The target, 8-oxo-dGTP diphosphatase from a Bdellovibrionales bacterium: MTKVVAGIIWNDDGQILIGKRGPQQGHLAGKWEFPGGKVESGETPEQALSREITEEIGIAINELAAFEELTWAYSGHPIHLIALSAKWAGGEPQALEHDELVWVLPELLSLYDFAPADWGLVFSLDPHYQITAQEKSSPSPEPHS

The starting antibody Fv: VH: EVQLEQSGAELMKPGASVKISCKATGYIDPRFIIEWIKQRPGHSLEWIGEIQLGSGKTYYNEKVKGKVTFTADASSNTAYMQLSSLTSEDSAVYYCARSRRASLYWGQGTTLTVSS VL: DIELTQSPATLSVTPGDSVSLSCRASQSIRNNLHWYQQKSHESPRLLIKYVMFLMSGIPSRFSGSGSGTDFTLSINSVETEDFGVYFCQQTYGKPSTFGGGTKLDIK

Co-folded model of the target and the binder:
């Protein structure tokens, strides 16, 4: 099973970075994805994500944390997708391997035609769950431990 | 990989209070949400609420308001659920689970028996 | 609270049969529907996230479909290890809720 890392990379405006796959991507060319790539031998997922983001986009990220794990077994080649959240920490995004990079609010992600495995991450980013909870409580509740 | 280990079974009298623990080990992040789920014999699963380990932020099912209190010790990665004023309706297996929305990692369950 | 109605309550099958288990939501939950299996004296095991994404280690004979209010868990060629109770869960709105379960019995 191929282990693939993907970044849920946030900017200060609450937007997430996504990229359009280039022509070299075969039948997935033109589909949108969360940036990342294969985890190489000896790498942690965090190391793989940092390396891929530097190679593909040329930005720094920090505050990496586990976000989501999914399996996609479509077409007989199973993928173990490991998604990490991260924060944009510096540099200007450059489309070094993607056709296009955009910052998108989570509620607008479903307007993009994602690669099949990446739809699981789009679904996991559905903001309704958190928005509904905030609307049912006070507008700015302080947590009490 | 994450493992959740819960405290052992409890036999309690009505009116008492009990505290159930859930210790997380393995790959741990202070943003982890630990949720608590009740299952009475022959019944479905009932979501009780959740706590974020690092912040201590909680959300409770309204149906358990006043019955349940969540706490967390971020230094030991342990979540706690305290049930107060126990009745026979509180007899159940209680699970903790690690959530991002759906729960991949579950504790082994803690059986609570409330008997007069 | 968002209500999930599972049907049938019990399903008795012979190994090799293919089956479908239904979960219906009282309102649209979009794709925020997950499936669990629970065997006697065990914790629930997550089978499928977000309608159709199989978890690692779950056999490919399991699949999920649907959106909005109607969801289906399908098992192609049931094996004896598949018996147990199946629950759906929504995570669209808090409180999260579970269906009443479908018990899969092997004849």
């Amino acid at each position: 099973m191929t282990k693939v890392v993907a970044g849920i990379i946030w900017n200060d405006d609450g937007q997430i970075l996504i990229g359009k796959r280039g022509p070299q991507q075969g039948h997935l060319a033109g589909k949108w994805e969360f940036p990342g790539g294969k985890v190489e031998s000896g790498e942690t997922p965090e190391q793989a994500l940092s390396r891929e983001i530097t190679e593909e986009i040329g930005i720094a990220i920090n505050e990496l944390a586990a976000f989501e794990e999914l399996t996609w077994a479509y077409s007989g080649h199973p993928i173990h997708l490991i998604a990490l959240s991260a924060k944009w920490a510096g540099g200007e995004p450059q489309a070094l391997e993607h056709d296009e990079l955009v910052w998108v609010l989570p509620e607008l992600l479903s307007l993009y035609d994602f690669a099949p495995a990446d739809w699981g991450l789009v679904f996991s980013l559905d903001p309704h769950y958190q928005i509904t909870a905030q609307e049912k409580s006070s507008p700015s509740p302080e947590p009490h431990s | 990989e994450v493992q959740l280990e819960q405290s052992g079974a409890e036999l309690m009298k009505p009116g008492a209070s009990v505290k159930i623990s859930c210790k997380a080990t393995g790959y741990i992040d202070p943003r982890f949400i630990i949720e608590w789920i009740k299952q009475r014999p022959g019944h479905s699963l009932e979501w009780i609420g959740e706590i974020q380990l690092g912040s201590g932020k909680t959300y409770y099912n309204e149906k358990v308001k006043g019955k349940v209190t969540f706490t967390a010790d971020a230094s030991s990665n342990t979540a706690y659920m305290q049930l107060s004023s126990l009745t026979s309706e509180d007899s159940a297996v209680y699970y903790c689970a690690r959530s991002r929305r759906a729960s991949l990692y579950w504790g082994q369950g803690t059986t609570l028996t409330v008997s007069s | 609270d968002i209500e999930l109605t599972q049907s049938p309550a019990t399903l008795s099958v012979t190994p090799g049969d293919s089956v479908s288990l239904s979960c219906r939501a009282s309102q649209s939950i979009r794709n925020n529907l997950h499936w669990y299996q629970q065997k006697s004296h065990e914790s629930p095991r997550l089978l499928i996230k977000y309608v159709m994404f199989l978890m690692s280690g779950i056999p490919s004979r399991f699949s999920g479909s649907g959106s909005g209010t109607d969801f289906t868990l399908s098992i192609n060629s049931v094996e004896t290890e598949d018996f147990g109770v199946y629950f759906c869960q929504q995570t669209y709105g808090k409180p999260s809720t579970f269906g009443g379960g479908t018990k899969l019995d092997i004849k």

The site combined a strand, A65 to W72, with a largely helical stretch, P116 to Y129. It offered aromatic side chains, including F67, W72, W119 and F123, alongside acidic E68 and D126. Numbering is sequential along each chain; binder residues carry VH or VL, and unlabelled residues are the target's. All structures, gains, losses and ties described here were computed rather than measured.

The first variant was VH Y59F+R100S+R101I with VL L54M. In CDR-H3, VH R100 had rested on F67, while VH R101 lay against Y129 and hydrogen-bonded to the D126 backbone. VL L54 had grazed T71, and VH Y59 had no stable contact. The combination badly hurt predicted binding. No reliable pose emerged, so the damage could not be traced to one substitution.

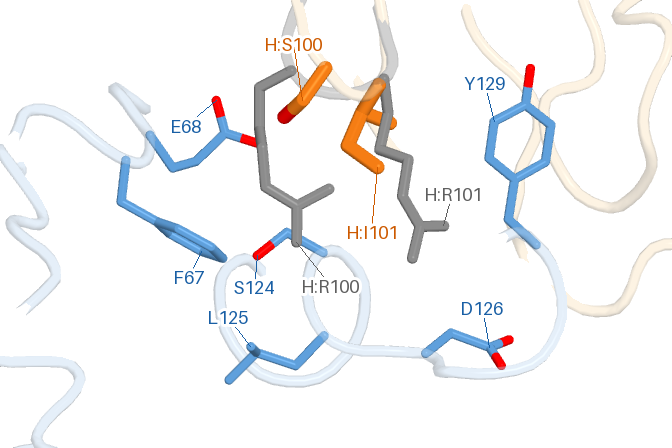
VH R101I and R100S, overlaid on the earlier pose near F67, D126 and Y129, with old side chains gray, new ones orange and target residues blue. Only one of the repeated predictions is pictured each time, with dashes for its possible hydrogen bonds; the description keeps to bonds found in a majority of the models.

VH Y27L+R101T with VL L54D+Y92H again replaced VH R101 and VL L54, together with VL Y92, a partner of H128, and the unengaged VH Y27. This binder was expected to hold the target far less avidly. Its placement was uncertain, though disturbed contacts around D126 and H128 were a plausible cause.

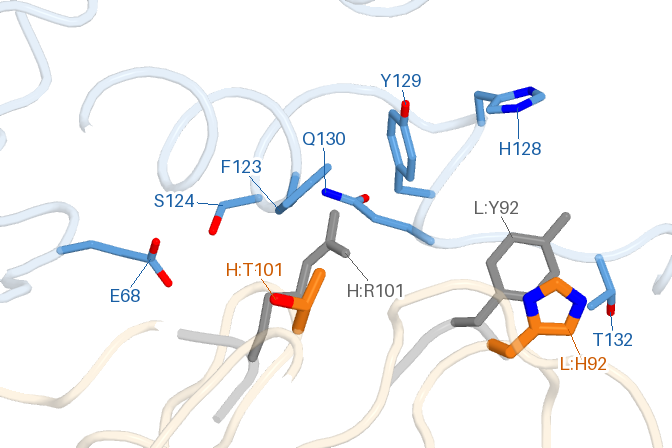
VH R101T and VL Y92H near S124, H128 and Y129.

VL N31K+T91N changed residues that lay against F123 and Y129, respectively. The variant was predicted to bind much less tightly than the best design so far. It found no dependable pose, and either substitution could have been responsible.

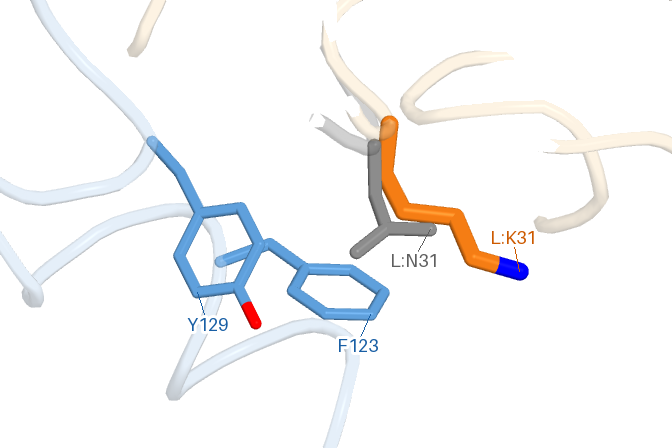
VL N31K with F123 and Y129.

VH R101N with VL N31S+Y50Q+G93S revisited VH R101 and VL N31. It also replaced VL G93, which brushed Y129, and VL Y50, which hydrogen-bonded to E68 and leaned on F123 and S124. When these were introduced, the modelled complex was far weaker. With several contact residues altered and no settled geometry, their effects were inseparable.

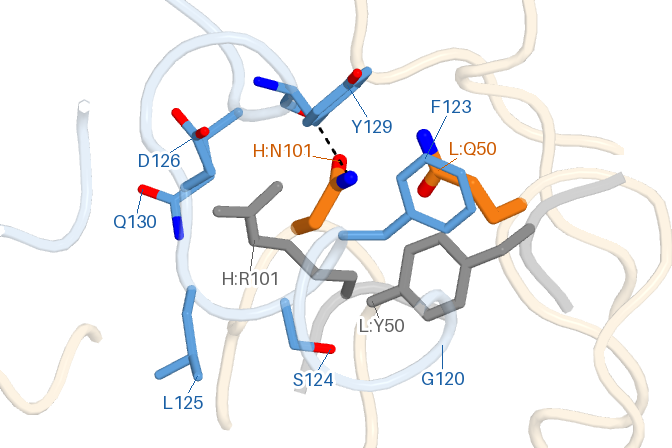
VH R101N and VL Y50Q near F123, S124 and D126.

VL T91Y altered only the threonine beside Y129. The resulting complex was computed to be much looser than that of the best design so far. No convincing pose remained, suggesting that the compact threonine fitted in a way that an aromatic ring could not reproduce.

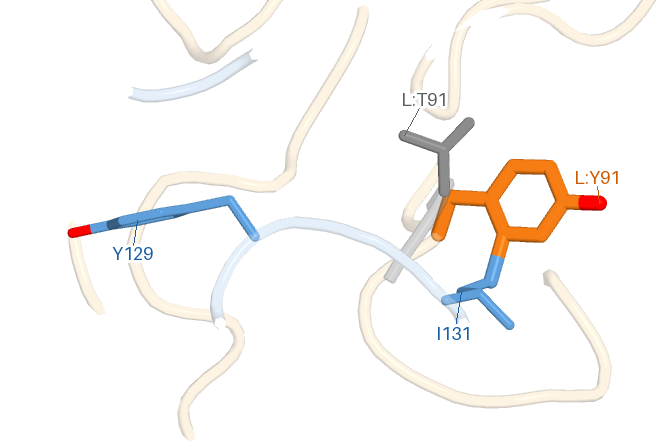
VL T91Y with Y129 and I131.

VH T58N with VL K94I replaced a threonine without lasting contacts and a lysine that rested on Y129. The predicted outcome was a loss. VL I94 met I131 instead, and VL Y50 reached L70, but this added hydrophobic contact apparently did not repay what was given up.

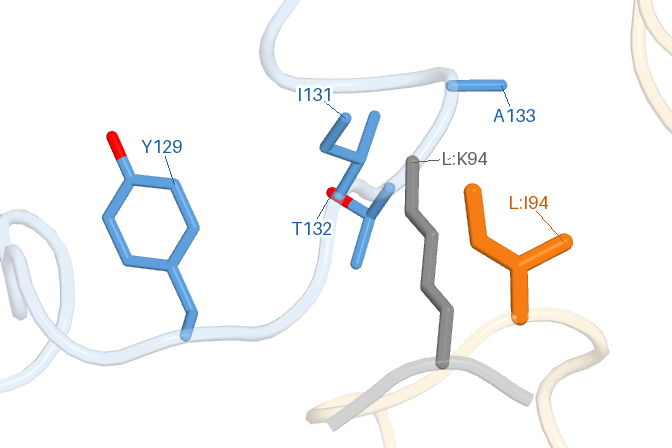
VL K94I near Y129 and I131.

Next came VH R31N, at an arginine that only skimmed A65. It left predicted binding about the same and was not kept. The asparagine made no persistent contact, and VL Y92 lost its backbone hydrogen bond to H128. Neither that bond nor the arginine seemed to contribute much.

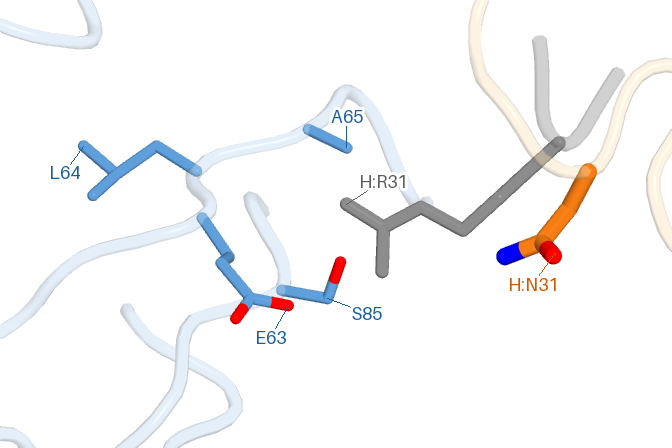
VH R31N near E63, L64 and A65.

VH Y59L with VL Y50W exchanged two tyrosines, the first unengaged and the second touching E68, F123 and S124. With this pair, the binder was expected to be far less avid. It could not be placed reliably. Tryptophan is bulkier and lacks the hydroxyl suited to E68, a likely explanation, although the VH substitution was not excluded.

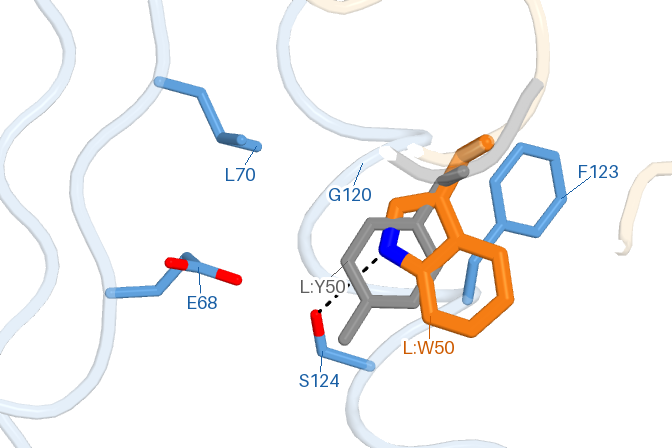
VL Y50W among E68, L70, F123 and S124.

VL G93A added a methyl group to the glycine at the fringe of Y129. This variant was predicted to bind about as tightly as the best design so far, and was not retained. The alanine still only brushed Y129, consistent with a position that had room to spare.

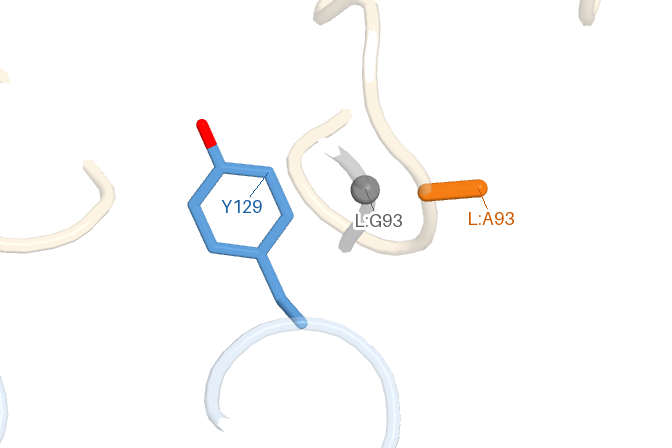
VL G93A beside Y129.

VL N31I put a branched hydrocarbon in place of the amide against F123. When it was introduced, the computed complex was far weaker. No trustworthy pose showed why. Together with the earlier lysine and serine variants, it suggested a need for asparagine's particular shape and polarity, even beside an aromatic ring.

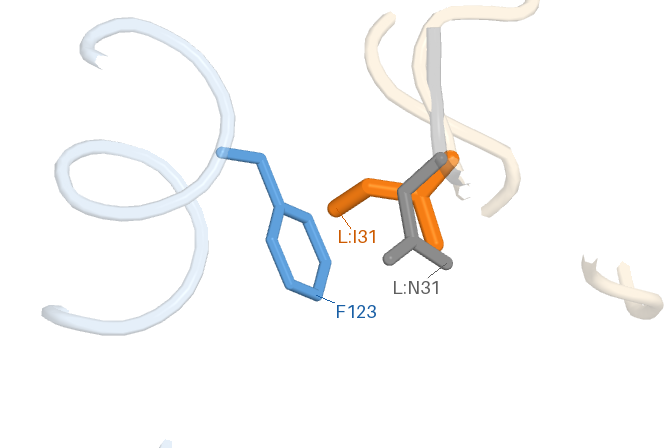
VL N31I, overlaid on the earlier pose beside F123.

VL S56F+T91V replaced a serine that grazed T71 and the threonine against Y129. This complex was modelled as less tight than that of the best design so far. In a different pose, VL F56 lay against E69, L70 and H80 and formed a backbone-to-backbone hydrogen bond with E69, while VL V91 had no stable partner. The new contacts may have come at the expense of the original fit.

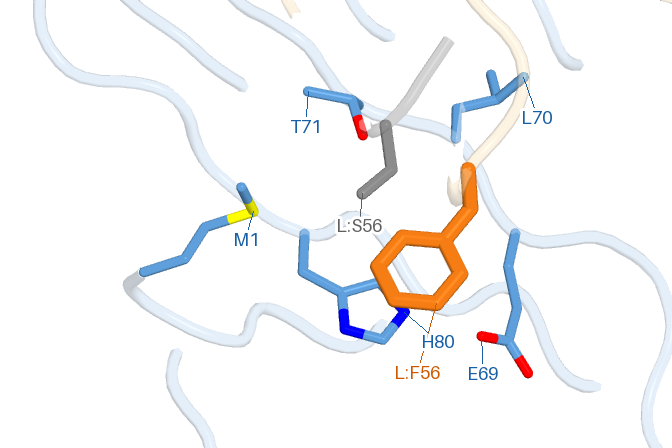
VL S56F near E69, L70, T71 and H80.

VH R31E+K57R with VL F53Y+L54A changed three residues with little or no contact, plus VL F53, which nestled among W72, A117, W119, G120 and F123. The predicted result was a large loss. No clear pose emerged. Burying a hydroxyl in that nonpolar pocket could have been costly, but that substitution was not tested alone.

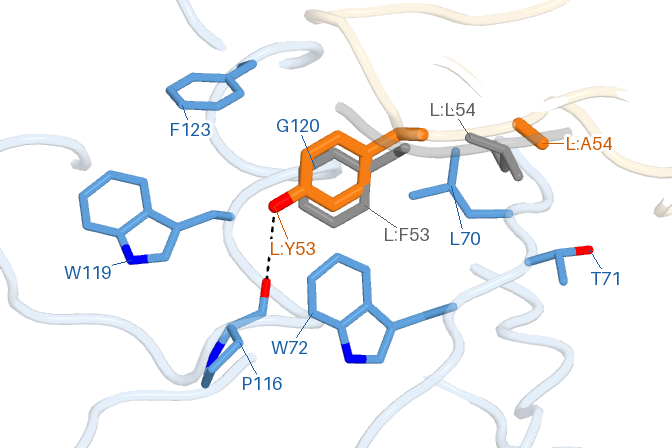
VL F53Y and L54A near T71, W72, W119 and F123.

VH R31N+R100L removed the arginines that skimmed A65 and rested on F67. It helped predicted binding and replaced the starting antibody as the best design so far. The pose shifted, with VH L100 against F67 and E68 and VH N31 against A65. VH Y27 reached E46, VH D29 reached A66 and VH R101 reached F67, while the hydrogen bond from VH R101 to D126 and the contact of VL K94 with Y129 disappeared. Since VH R31N alone had been neutral, the leucine probably mattered, alone or in partnership, perhaps by seating a compact nonpolar group on the strand.

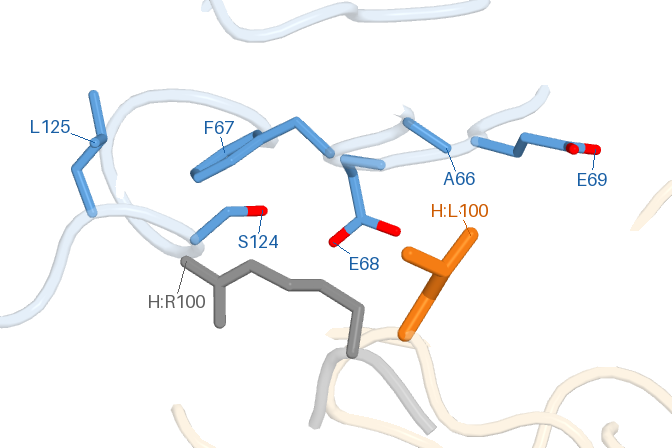
VH R100L along A66, F67, E68 and E69.

On this background, VH N31R with VL F53M restored the arginine near A65 and replaced the ring surrounded by L70, W72, W119, G120 and F123. The binder was now expected to hold the target much less avidly. Its pose was unresolved. Flexible methionine may have filled the pocket poorly, or arginine may no longer have suited the shifted interface.

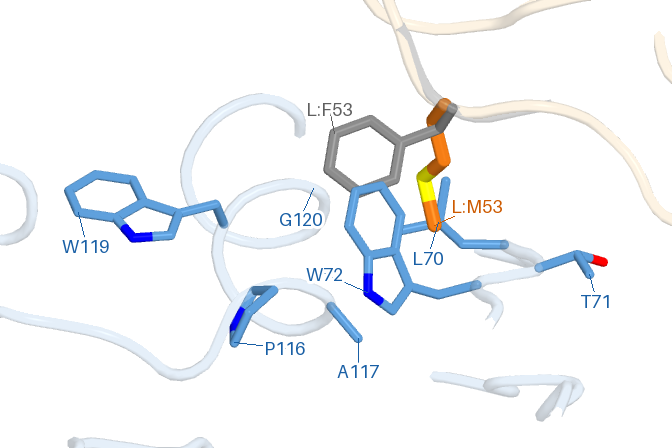
VL F53M, overlaid on the earlier pose near L70, W72 and W119.

VH P30K+F32L+S103P with VL M52L changed three VH residues lacking stable contacts and a methionine that brushed F123. The complex was predicted to be tighter, and all four substitutions were carried forward. The pose shifted again, yet VH K30 only grazed L64, VL L52 only grazed W72, and the others stayed unengaged. Direct contacts did not explain the gain; altered loop shape was one possibility.

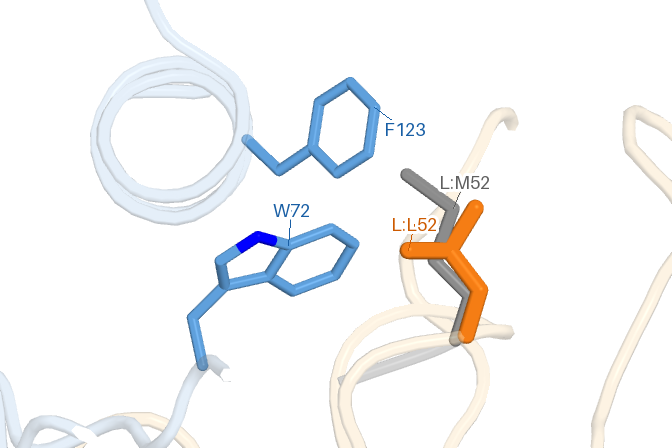
VL M52L with W72 and F123.

VL G93E placed a carboxylate at a glycine that by then had no lasting contact. When it was introduced, the modelled complex was tighter, and the substitution was kept. VL E93 hydrogen-bonded to H128, and VH T58 gained a backbone hydrogen bond to S137. Glutamate probably supplied reach and an acceptor that alanine had lacked, although alanine was tried in an earlier background.

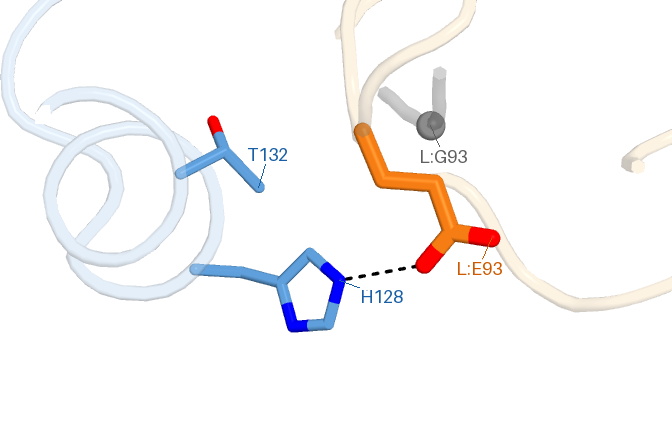
VL G93E with H128 and T132.

The best design overall carried VH P30K+R31N+F32L+R100L+S103P and VL M52L+G93E. It had a confidently modelled interface and was predicted to bind far better than the start. Its sequence: VH: EVQLEQSGAELMKPGASVKISCKATGYIDKNLIIEWIKQRPGHSLEWIGEIQLGSGKTYYNEKVKGKVTFTADASSNTAYMQLSSLTSEDSAVYYCARSLRAPLYWGQGTTLTVSS VL: DIELTQSPATLSVTPGDSVSLSCRASQSIRNNLHWYQQKSHESPRLLIKYVLFLMSGIPSRFSGSGSGTDFTLSINSVETEDFGVYFCQQTYEKPSTFGGGTKLDIK

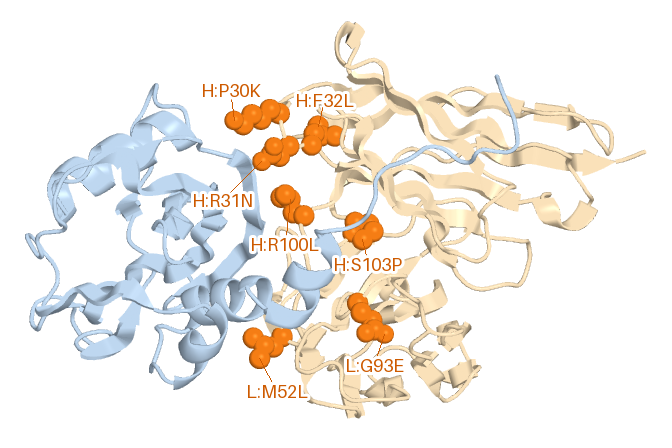
The whole final complex, with the target pale blue, the binder pale orange and side chains that differ from the start as orange spheres.

The predictions favored an aromatic core with polar partners around it. VL F53 filled the pocket lined by L70, W72, W119 and F123, while VL Y50 hydrogen-bonded to E68 and S124. VL K49 formed a salt bridge with E68, VL R30 and VL N32 engaged D126, and VH R101 bonded to the backbone of F123 and S124 while resting on Y129. Gains accompanied a nonpolar leucine at VH 100, lying along A66 to E69, and a glutamate at VL 93, reaching H128.

The clearest things to avoid were isoleucine at VL 31 and tyrosine at VL 91, where the predictions preferred the small polar originals. Every variant replacing VL Y50, VL F53 or VH R101 also fared far worse, though always alongside other substitutions, so the computed evidence favored preserving these residues and varying their surroundings.